A protein surface that mixes charged side chains, hydrophobic patches and an exposed strand poses a chemical problem: a binder must displace water while compensating the polar groups it covers. The Bms1-type G domain of the Xenopus laevis pre-rRNA-processing protein TSR1 homolog presented such a site to a 94-residue minibinder.

Target sequence: PPHLVIAISLHARAVKDDLFSLVQNNEGDILHVNDQIKGLLALVCPKVKQRWCFIQANRDDLCSLLDLAKVADTLLFLLDPQEGWDSYGDYCLSCLFAQGLPSYVLAVQGMNYIPIKKRADIKKQLSKVIENRFTDAKLFQLDTEQEAAVLIRQISTQKQR

Starting binder: GRYSISGAAVGLDSDDPDLGVLEITLVLEDRETNFETAIGQLRVSVDGDDITILSLAPFPNEDVDVEELLAELSDDDLIEIAREQQAEVRALLQ

All structures and outcomes here were computed, and none was checked by experiment. Each candidate was made from, and compared with, the best design so far, called the baseline. Residues numbered above 100 belong to the target; the others are the binder's unless stated otherwise.

## Candidate 1

D63E lengthened a loop aspartate that formed salt bridges with target Arg119 and Lys123. The substitution was predicted to be harmless but brought no gain, so the baseline stayed. Glu63 kept both bridges, suggesting that either length could deliver the charge.

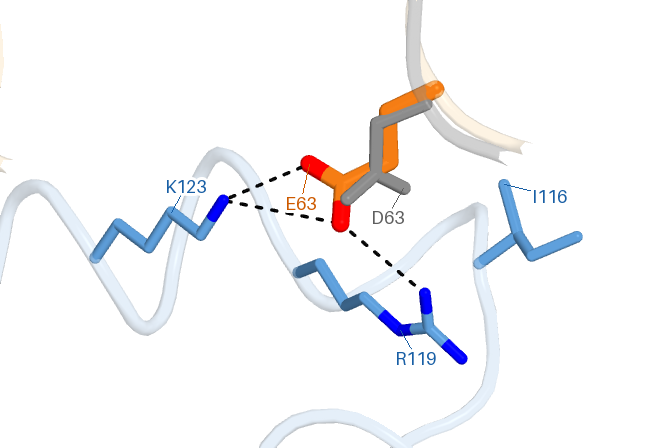
D63E, with the old side chain in gray, the new in orange, and target Ile116, Arg119 and Lys123 in blue. Here and below, any dashes link polar atoms that lie close in one sampled model; a bond that most other predictions lack is treated as absent in the text.

## Candidate 2

E29R/T33R/F59V altered Glu29, which paired with Lys138; Thr33, which lay against Lys123 and Lys124; and Phe59, which touched Gln146. The combination was predicted to be severely harmful. No reliable binding arrangement emerged, possibly because the target's lysines repelled the two new arginines.

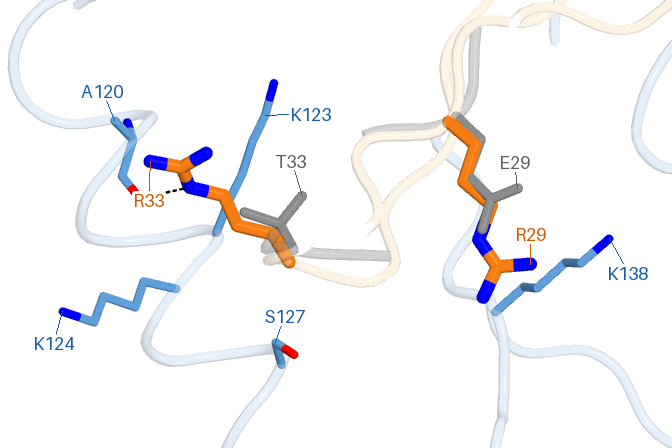
T33R and E29R with target Lys123, Lys124, Ser127 and Lys138.

## Candidate 3

V10Y/S14D/T33S changed Val10, a first-strand neighbor of Ala149, and two loop residues: Ser14, without a steady partner, and Thr33. The prediction was a harmful effect. Tyr10 hydrogen-bonded to target Glu27, but Ser33 no longer reached Lys124 and the Ala9 backbone lost its bond to Arg153. Those losses may have outweighed the gains.

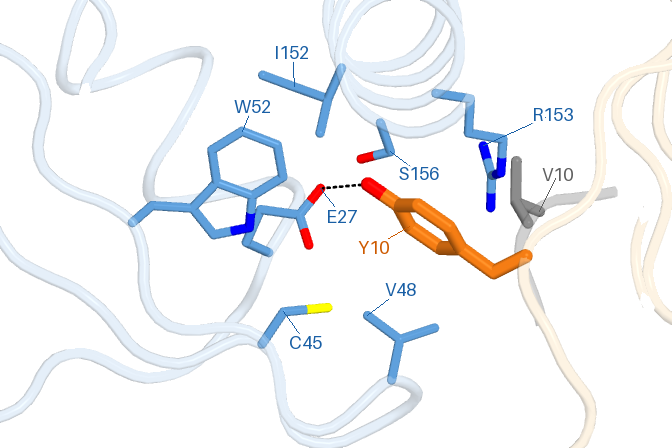
V10Y near target Glu27, Val48 and Arg153, with the old binder overlaid on the new pose.

## Candidate 4

A8W/T25F/E32Y introduced three aromatic side chains. Strand residues Ala8 and Thr25 had rested on Val150, Ala8 also on Arg153, while Glu32 grazed Lys124 and Ser127. The set was predicted to be very harmful. The complex could not be modelled with confidence, perhaps because the space over Val150 was too tight for large rings.

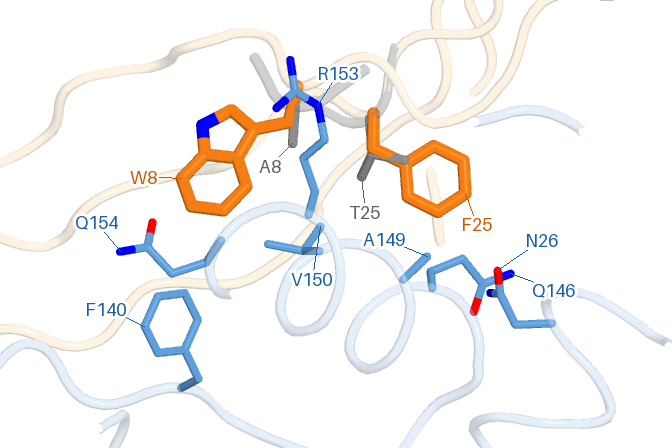
A8W and T25F with target Gln146, Val150 and Arg153.

## Candidate 5

L93R replaced a second-helix leucine that only brushed target Lys49. Predicted to be slightly helpful, it entered the baseline. Arg93 hydrogen-bonded to the backbone of target Lys47, so a long hydrogen-bond donor plausibly suited this edge of the site.

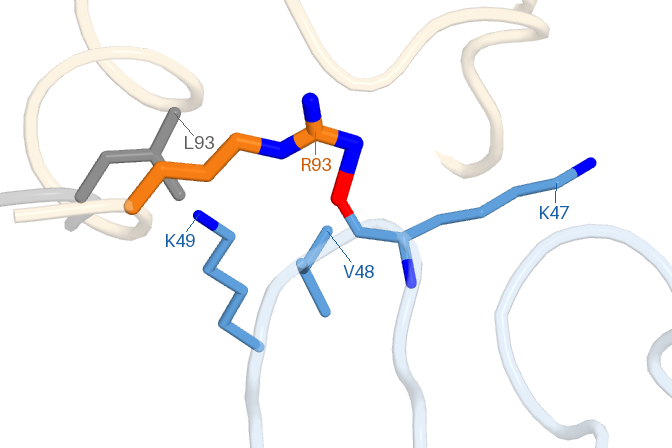
L93R beside target Lys47, Val48 and Lys49.

## Candidate 6

D63E was applied to the new baseline, where Asp63 still paired with Arg119 and Lys123. Again it was predicted to be harmless, with no advantage, and was not kept. Glu63 preserved both bridges and reached Ile116, an extra contact that apparently mattered little.

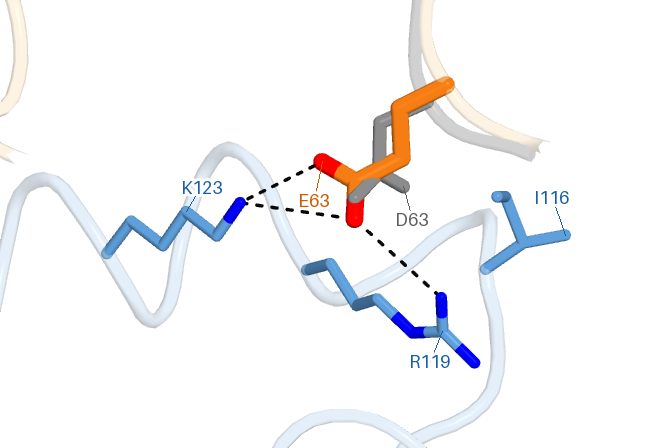
D63E with target Ile116, Arg119 and Lys123.

## Candidate 7

E29Y/E36V/L92W replaced both acidic partners of Lys138, along with a leucine lying on Arg153 and Ser156. Glu36, in the third strand, had also touched Phe140 and paired its backbone with Leu139 and Gln141. Together the substitutions were predicted to be harmful. The binder shifted, Trp92 made little contact, and both salt bridges and the Gln141 bond disappeared; any of these could have contributed.

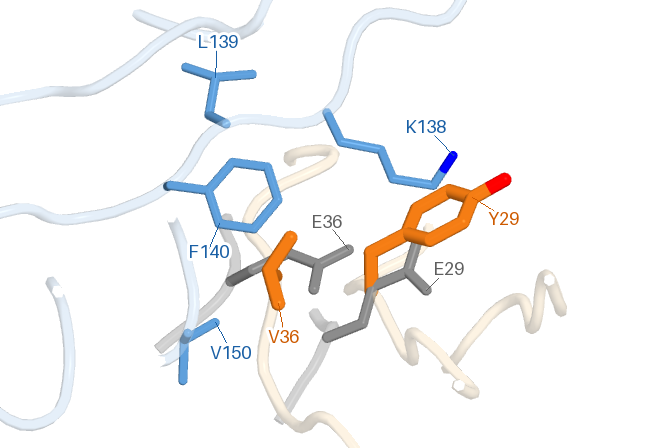
E36V and E29Y with target Lys138, Leu139 and Phe140.

## Candidate 8

E36M/L69E/A91E exchanged the glutamate beside Lys138 and Phe140, plus two helix residues lacking steady target contacts. This candidate was predicted to be helpful and became the baseline. Met36 gave up the salt bridge but lay along Lys138, Leu139 and Phe140, still paired with the Leu139 backbone. Its flexible, nonpolar chain probably fitted the strand well, although the new glutamates may also have helped.

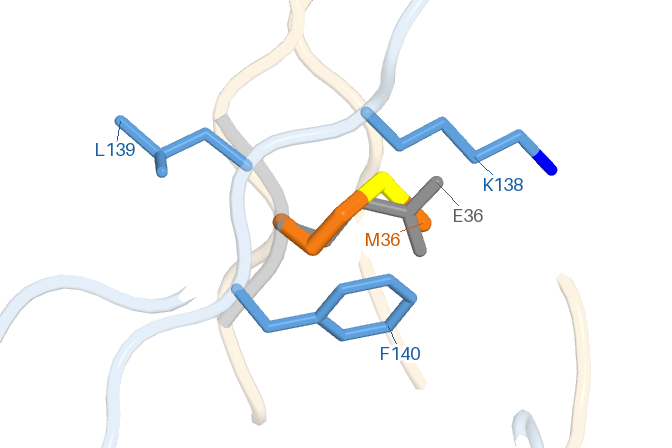
E36M against target Lys138, Leu139 and Phe140.

## Candidate 9

V10Y/F35I/L92R changed Val10 beside Ala149; Phe35, nestled among Met111, Lys123, Leu126, Leu139 and Gln141; and Leu92 on the Arg153 helix. The net effect was predicted to be harmless, though no improvement, and the baseline stood. Ile35 lost Met111 and Leu126, and Arg92 brought positive charge near Arg153. Broader contacts from Tyr10, including a hydrogen bond to target Glu27, may have compensated.

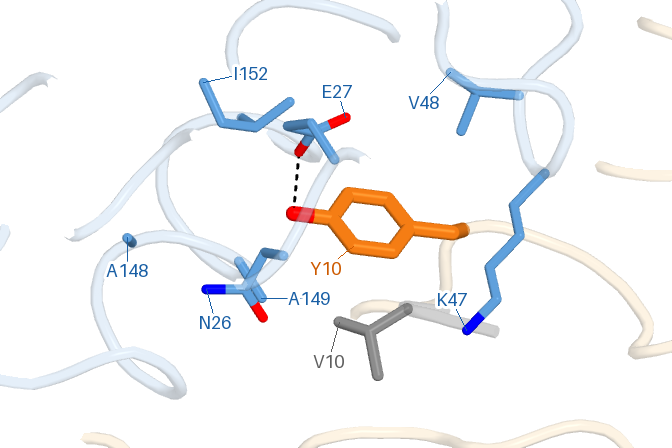
V10Y among target Glu27, Val48, Ala149 and Ile152.

## Candidate 10

M36W/D63Q/L92E replaced the methionine on the target strand, the aspartate bridging Arg119 and Lys123, and the leucine against Arg153. Modelling predicted a strongly harmful result. Glu92 gained a salt bridge to Arg153, but Gln63 formed neither original bridge and Trp36 lacked the packing against Leu139. The losses likely dominated, though their shares could not be separated.

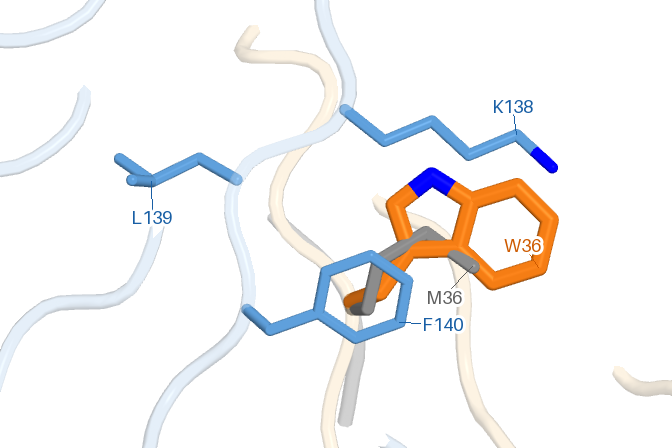
M36W with target Lys138, Leu139 and Phe140.

## Candidate 11

M36F alone put a ring where methionine had contacted Lys138, Leu139 and Phe140. It was predicted to be harmful. Phe36 maintained backbone pairing but no longer packed against Leu139, suggesting that shape mattered here beyond hydrophobicity.

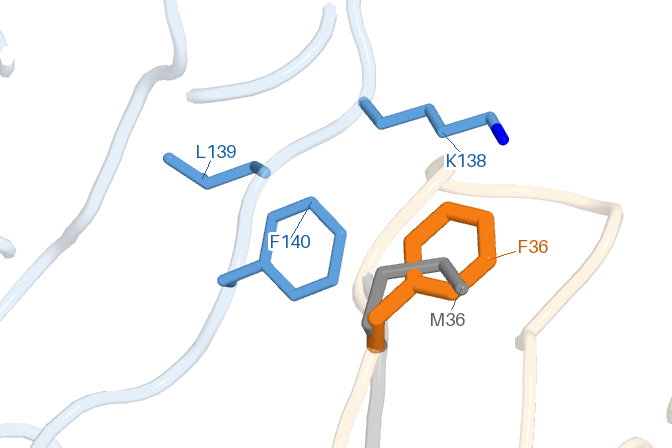
M36F beside target Lys138, Leu139 and Phe140.

## Candidate 12

A8D/D63E/E88L changed Ala8 over Val150 and Arg153, the salt-bridging Asp63, and Glu88, now beside Thr157. This trio was predicted to be harmful. Glu63 and Leu88 retained their predecessors' partners, whereas Asp8 lost Val150. Since D63E alone had been neutral, a carboxylate beside that hydrophobic residue was a plausible cause.

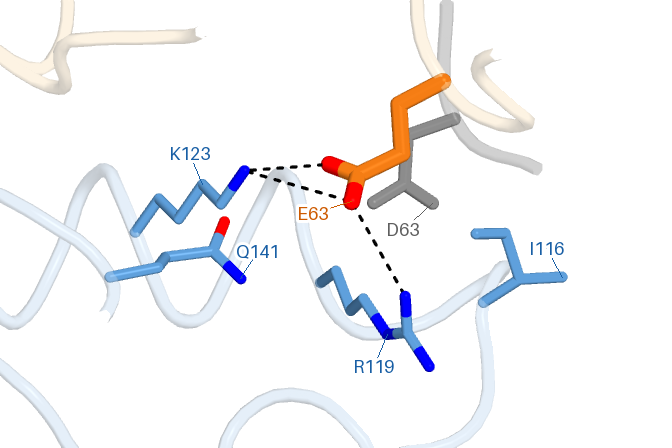
D63E near target Ile116, Arg119 and Lys123.

## Candidate 13

L12E/T25L/E29I altered Thr25 on Val150, with Leu12 and Glu29, which scarcely reached target Lys47 and Lys138, respectively. A harmful effect was predicted. Leu25 added Gln146 and Ile29 settled against Lys138, but Ala8, Val10 and Met36 each lost a contact. The local gains may have disturbed the wider fit.

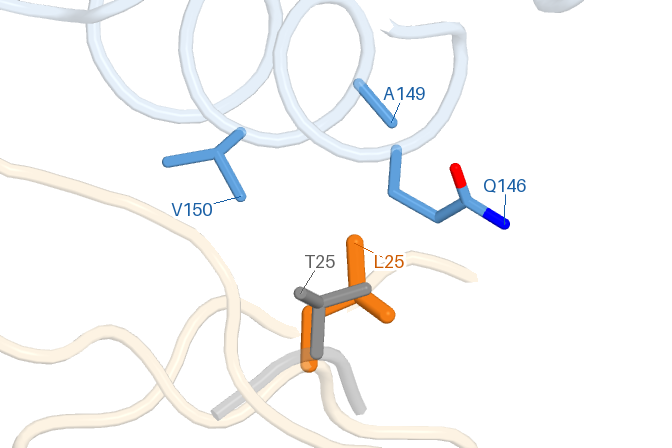
T25L with target Gln146, Ala149 and Val150.

## Candidate 14

I5V/T25I/E72A changed the same threonine on Val150 and two residues without lasting target contacts. The combination was predicted to be helpful, and all three were carried forward. Ile25 touched both Gln146 and Val150. Leucine had done so too, so isoleucine's strand-favoring beta branch may have mattered, as may the accompanying substitutions.

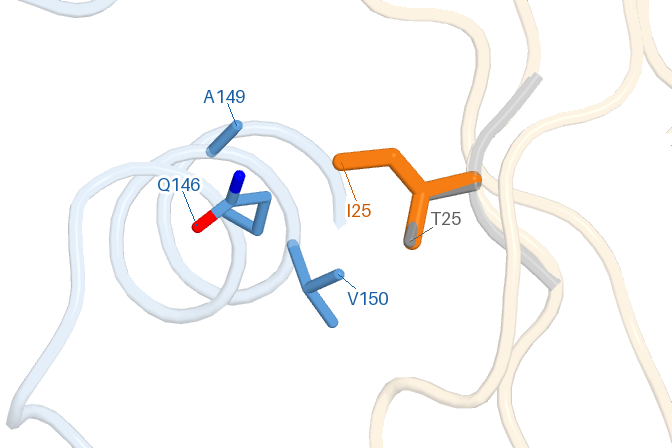
T25I with target Gln146, Ala149 and Val150.

## Candidate 15

P17V/I24V/L78R affected a loop, the second strand and the second helix, at positions with no persistent target partner. It was predicted to be slightly helpful and became the baseline. The new residues made no steady contact either, leaving the gain unexplained.

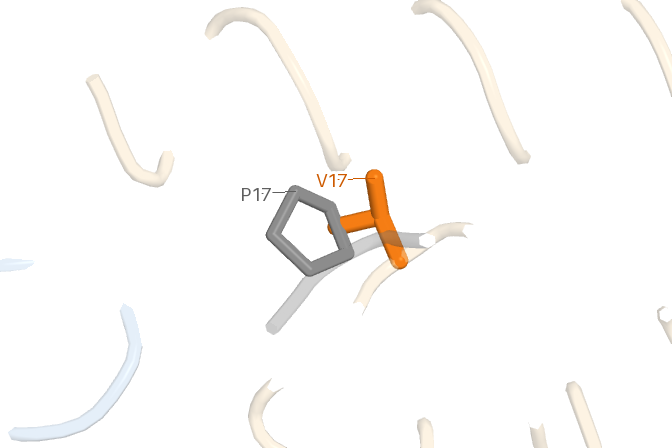
P17V, with no target residue near enough to draw.

## Candidate 16

I25Q/M36D/E88S replaced Ile25 on Gln146 and Val150, Met36 on the target strand, and Glu88 by Thr157. These substitutions were predicted to be very harmful. Asp36 paired with Lys138 and Ser88 bonded to Arg153, but Gln25 only skimmed the surface and position 36 lost its Leu139 packing. Polar bonds seemed a poor exchange for nonpolar fit.

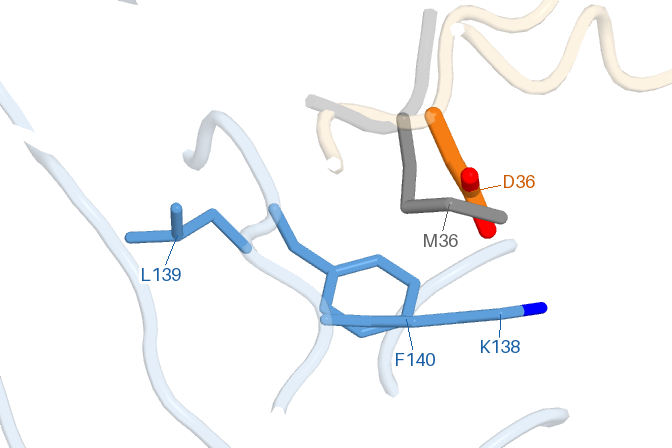
M36D with target Lys138, Leu139 and Phe140.

## Candidate 17

L12S/M36Y/L92R changed Leu12, lightly touching target Asp29 and Lys47; Met36 along Leu139; and Leu92, against target Val48, Arg153, Ser156 and Thr157. The predicted effect was severely harmful. Ser12 gained a backbone bond to target Lys47, but Tyr36 lost the Leu139 packing and Arg92 sat near Arg153. Poorer fit and charge repulsion may have combined.

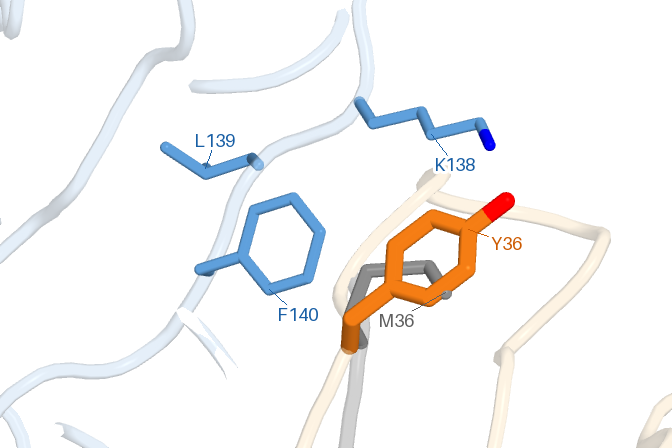
M36Y beside target Lys138, Leu139 and Phe140.

## Candidate 18

N34A/F35E/E62D altered Asn34 beside Ala137, Phe35 in its largely hydrophobic pocket, and Glu62, a loop partner of Ile116 and Arg119. The candidate was predicted to be highly harmful. Ala34 kept the backbone pairing with Leu139, while Asp62 lost the Arg119 bridge. Glu35 bonded to Lys123 and Gln141 but abandoned Met111, Leu126 and Leu139, probably a costly trade.

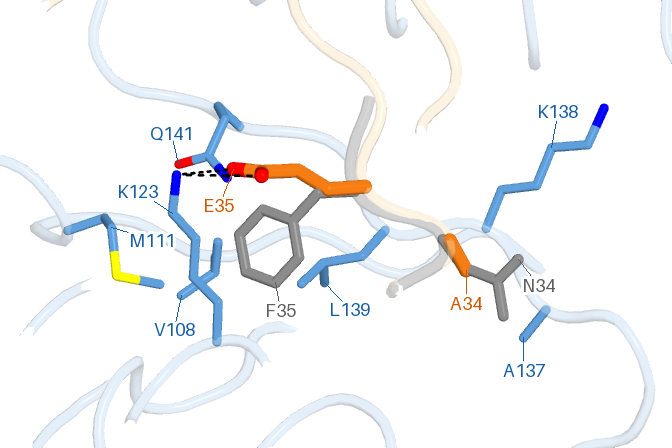
F35E and N34A with target Met111, Lys123, Ala137, Leu139 and Gln141.

## Candidate 19

M36Q/D63E/R93L replaced Met36 on the target strand, Asp63 at Arg119 and Lys123, and Arg93, by then resting on target Val48. The set was predicted to be harmful. Glu63 and Leu93 kept those partners, but Gln36 did not pack against Leu139. A polar amide may have been a poor substitute for methionine, although reversing L93R could also have contributed.

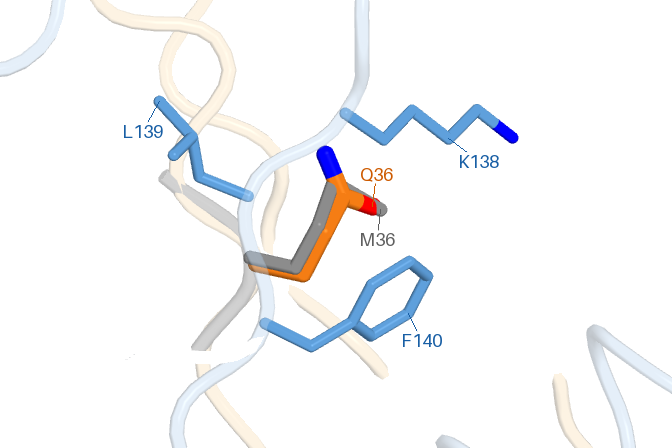
M36Q with target Lys138, Leu139 and Phe140.

## What the predictions favored

Candidate 15 was the best design, predicted to be far better than the start, with a confidently modelled interface. It carried I5V/P17V/I24V/T25I/E36M/L69E/E72A/L78R/A91E/L93R.

Final binder: GRYSVSGAAVGLDSDDVDLGVLEVILVLEDRETNFMTAIGQLRVSVDGDDITILSLAPFPNEDVDVEEELAALSDDDRIEIAREQQAEVRELRQ

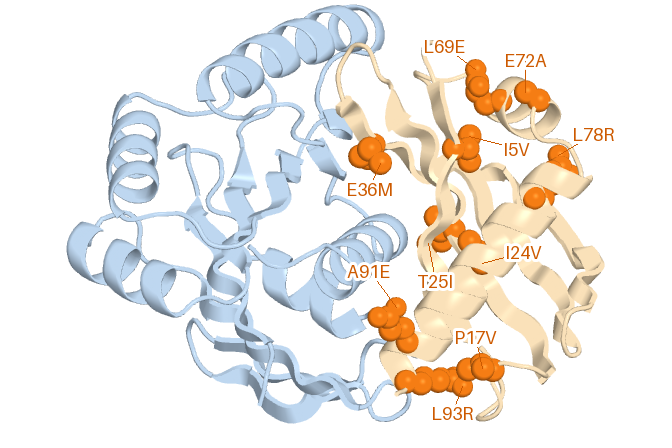
The final complex, with the target in pale blue, the binder in pale orange, and substituted side chains as orange spheres.

The predictions favored a binder strand, residues 34 to 36, paired with the target backbone at Leu139. Position 35 suited a hydrophobic side chain, with phenylalanine reaching more of the pocket than isoleucine. Position 36 suited methionine, the only residue tried there that also packed against Leu139. Around target Val150, the preferred surface was compact and nonpolar: Ala8, Ile25 and Val27.

At the margins, the models favored acids at 62 and 63 facing target Arg119 and Lys123, with either length accepted at 63. They also favored leucine at 92 and, slightly, arginine at 93. They argued against rings or polar groups at 36, charge at 8 or 35, bulky aromatics over Val150, and arginines facing the target's lysines from 29 and 33. Of these warnings, only phenylalanine at 36 was examined alone; the rest were inferred from combined substitutions.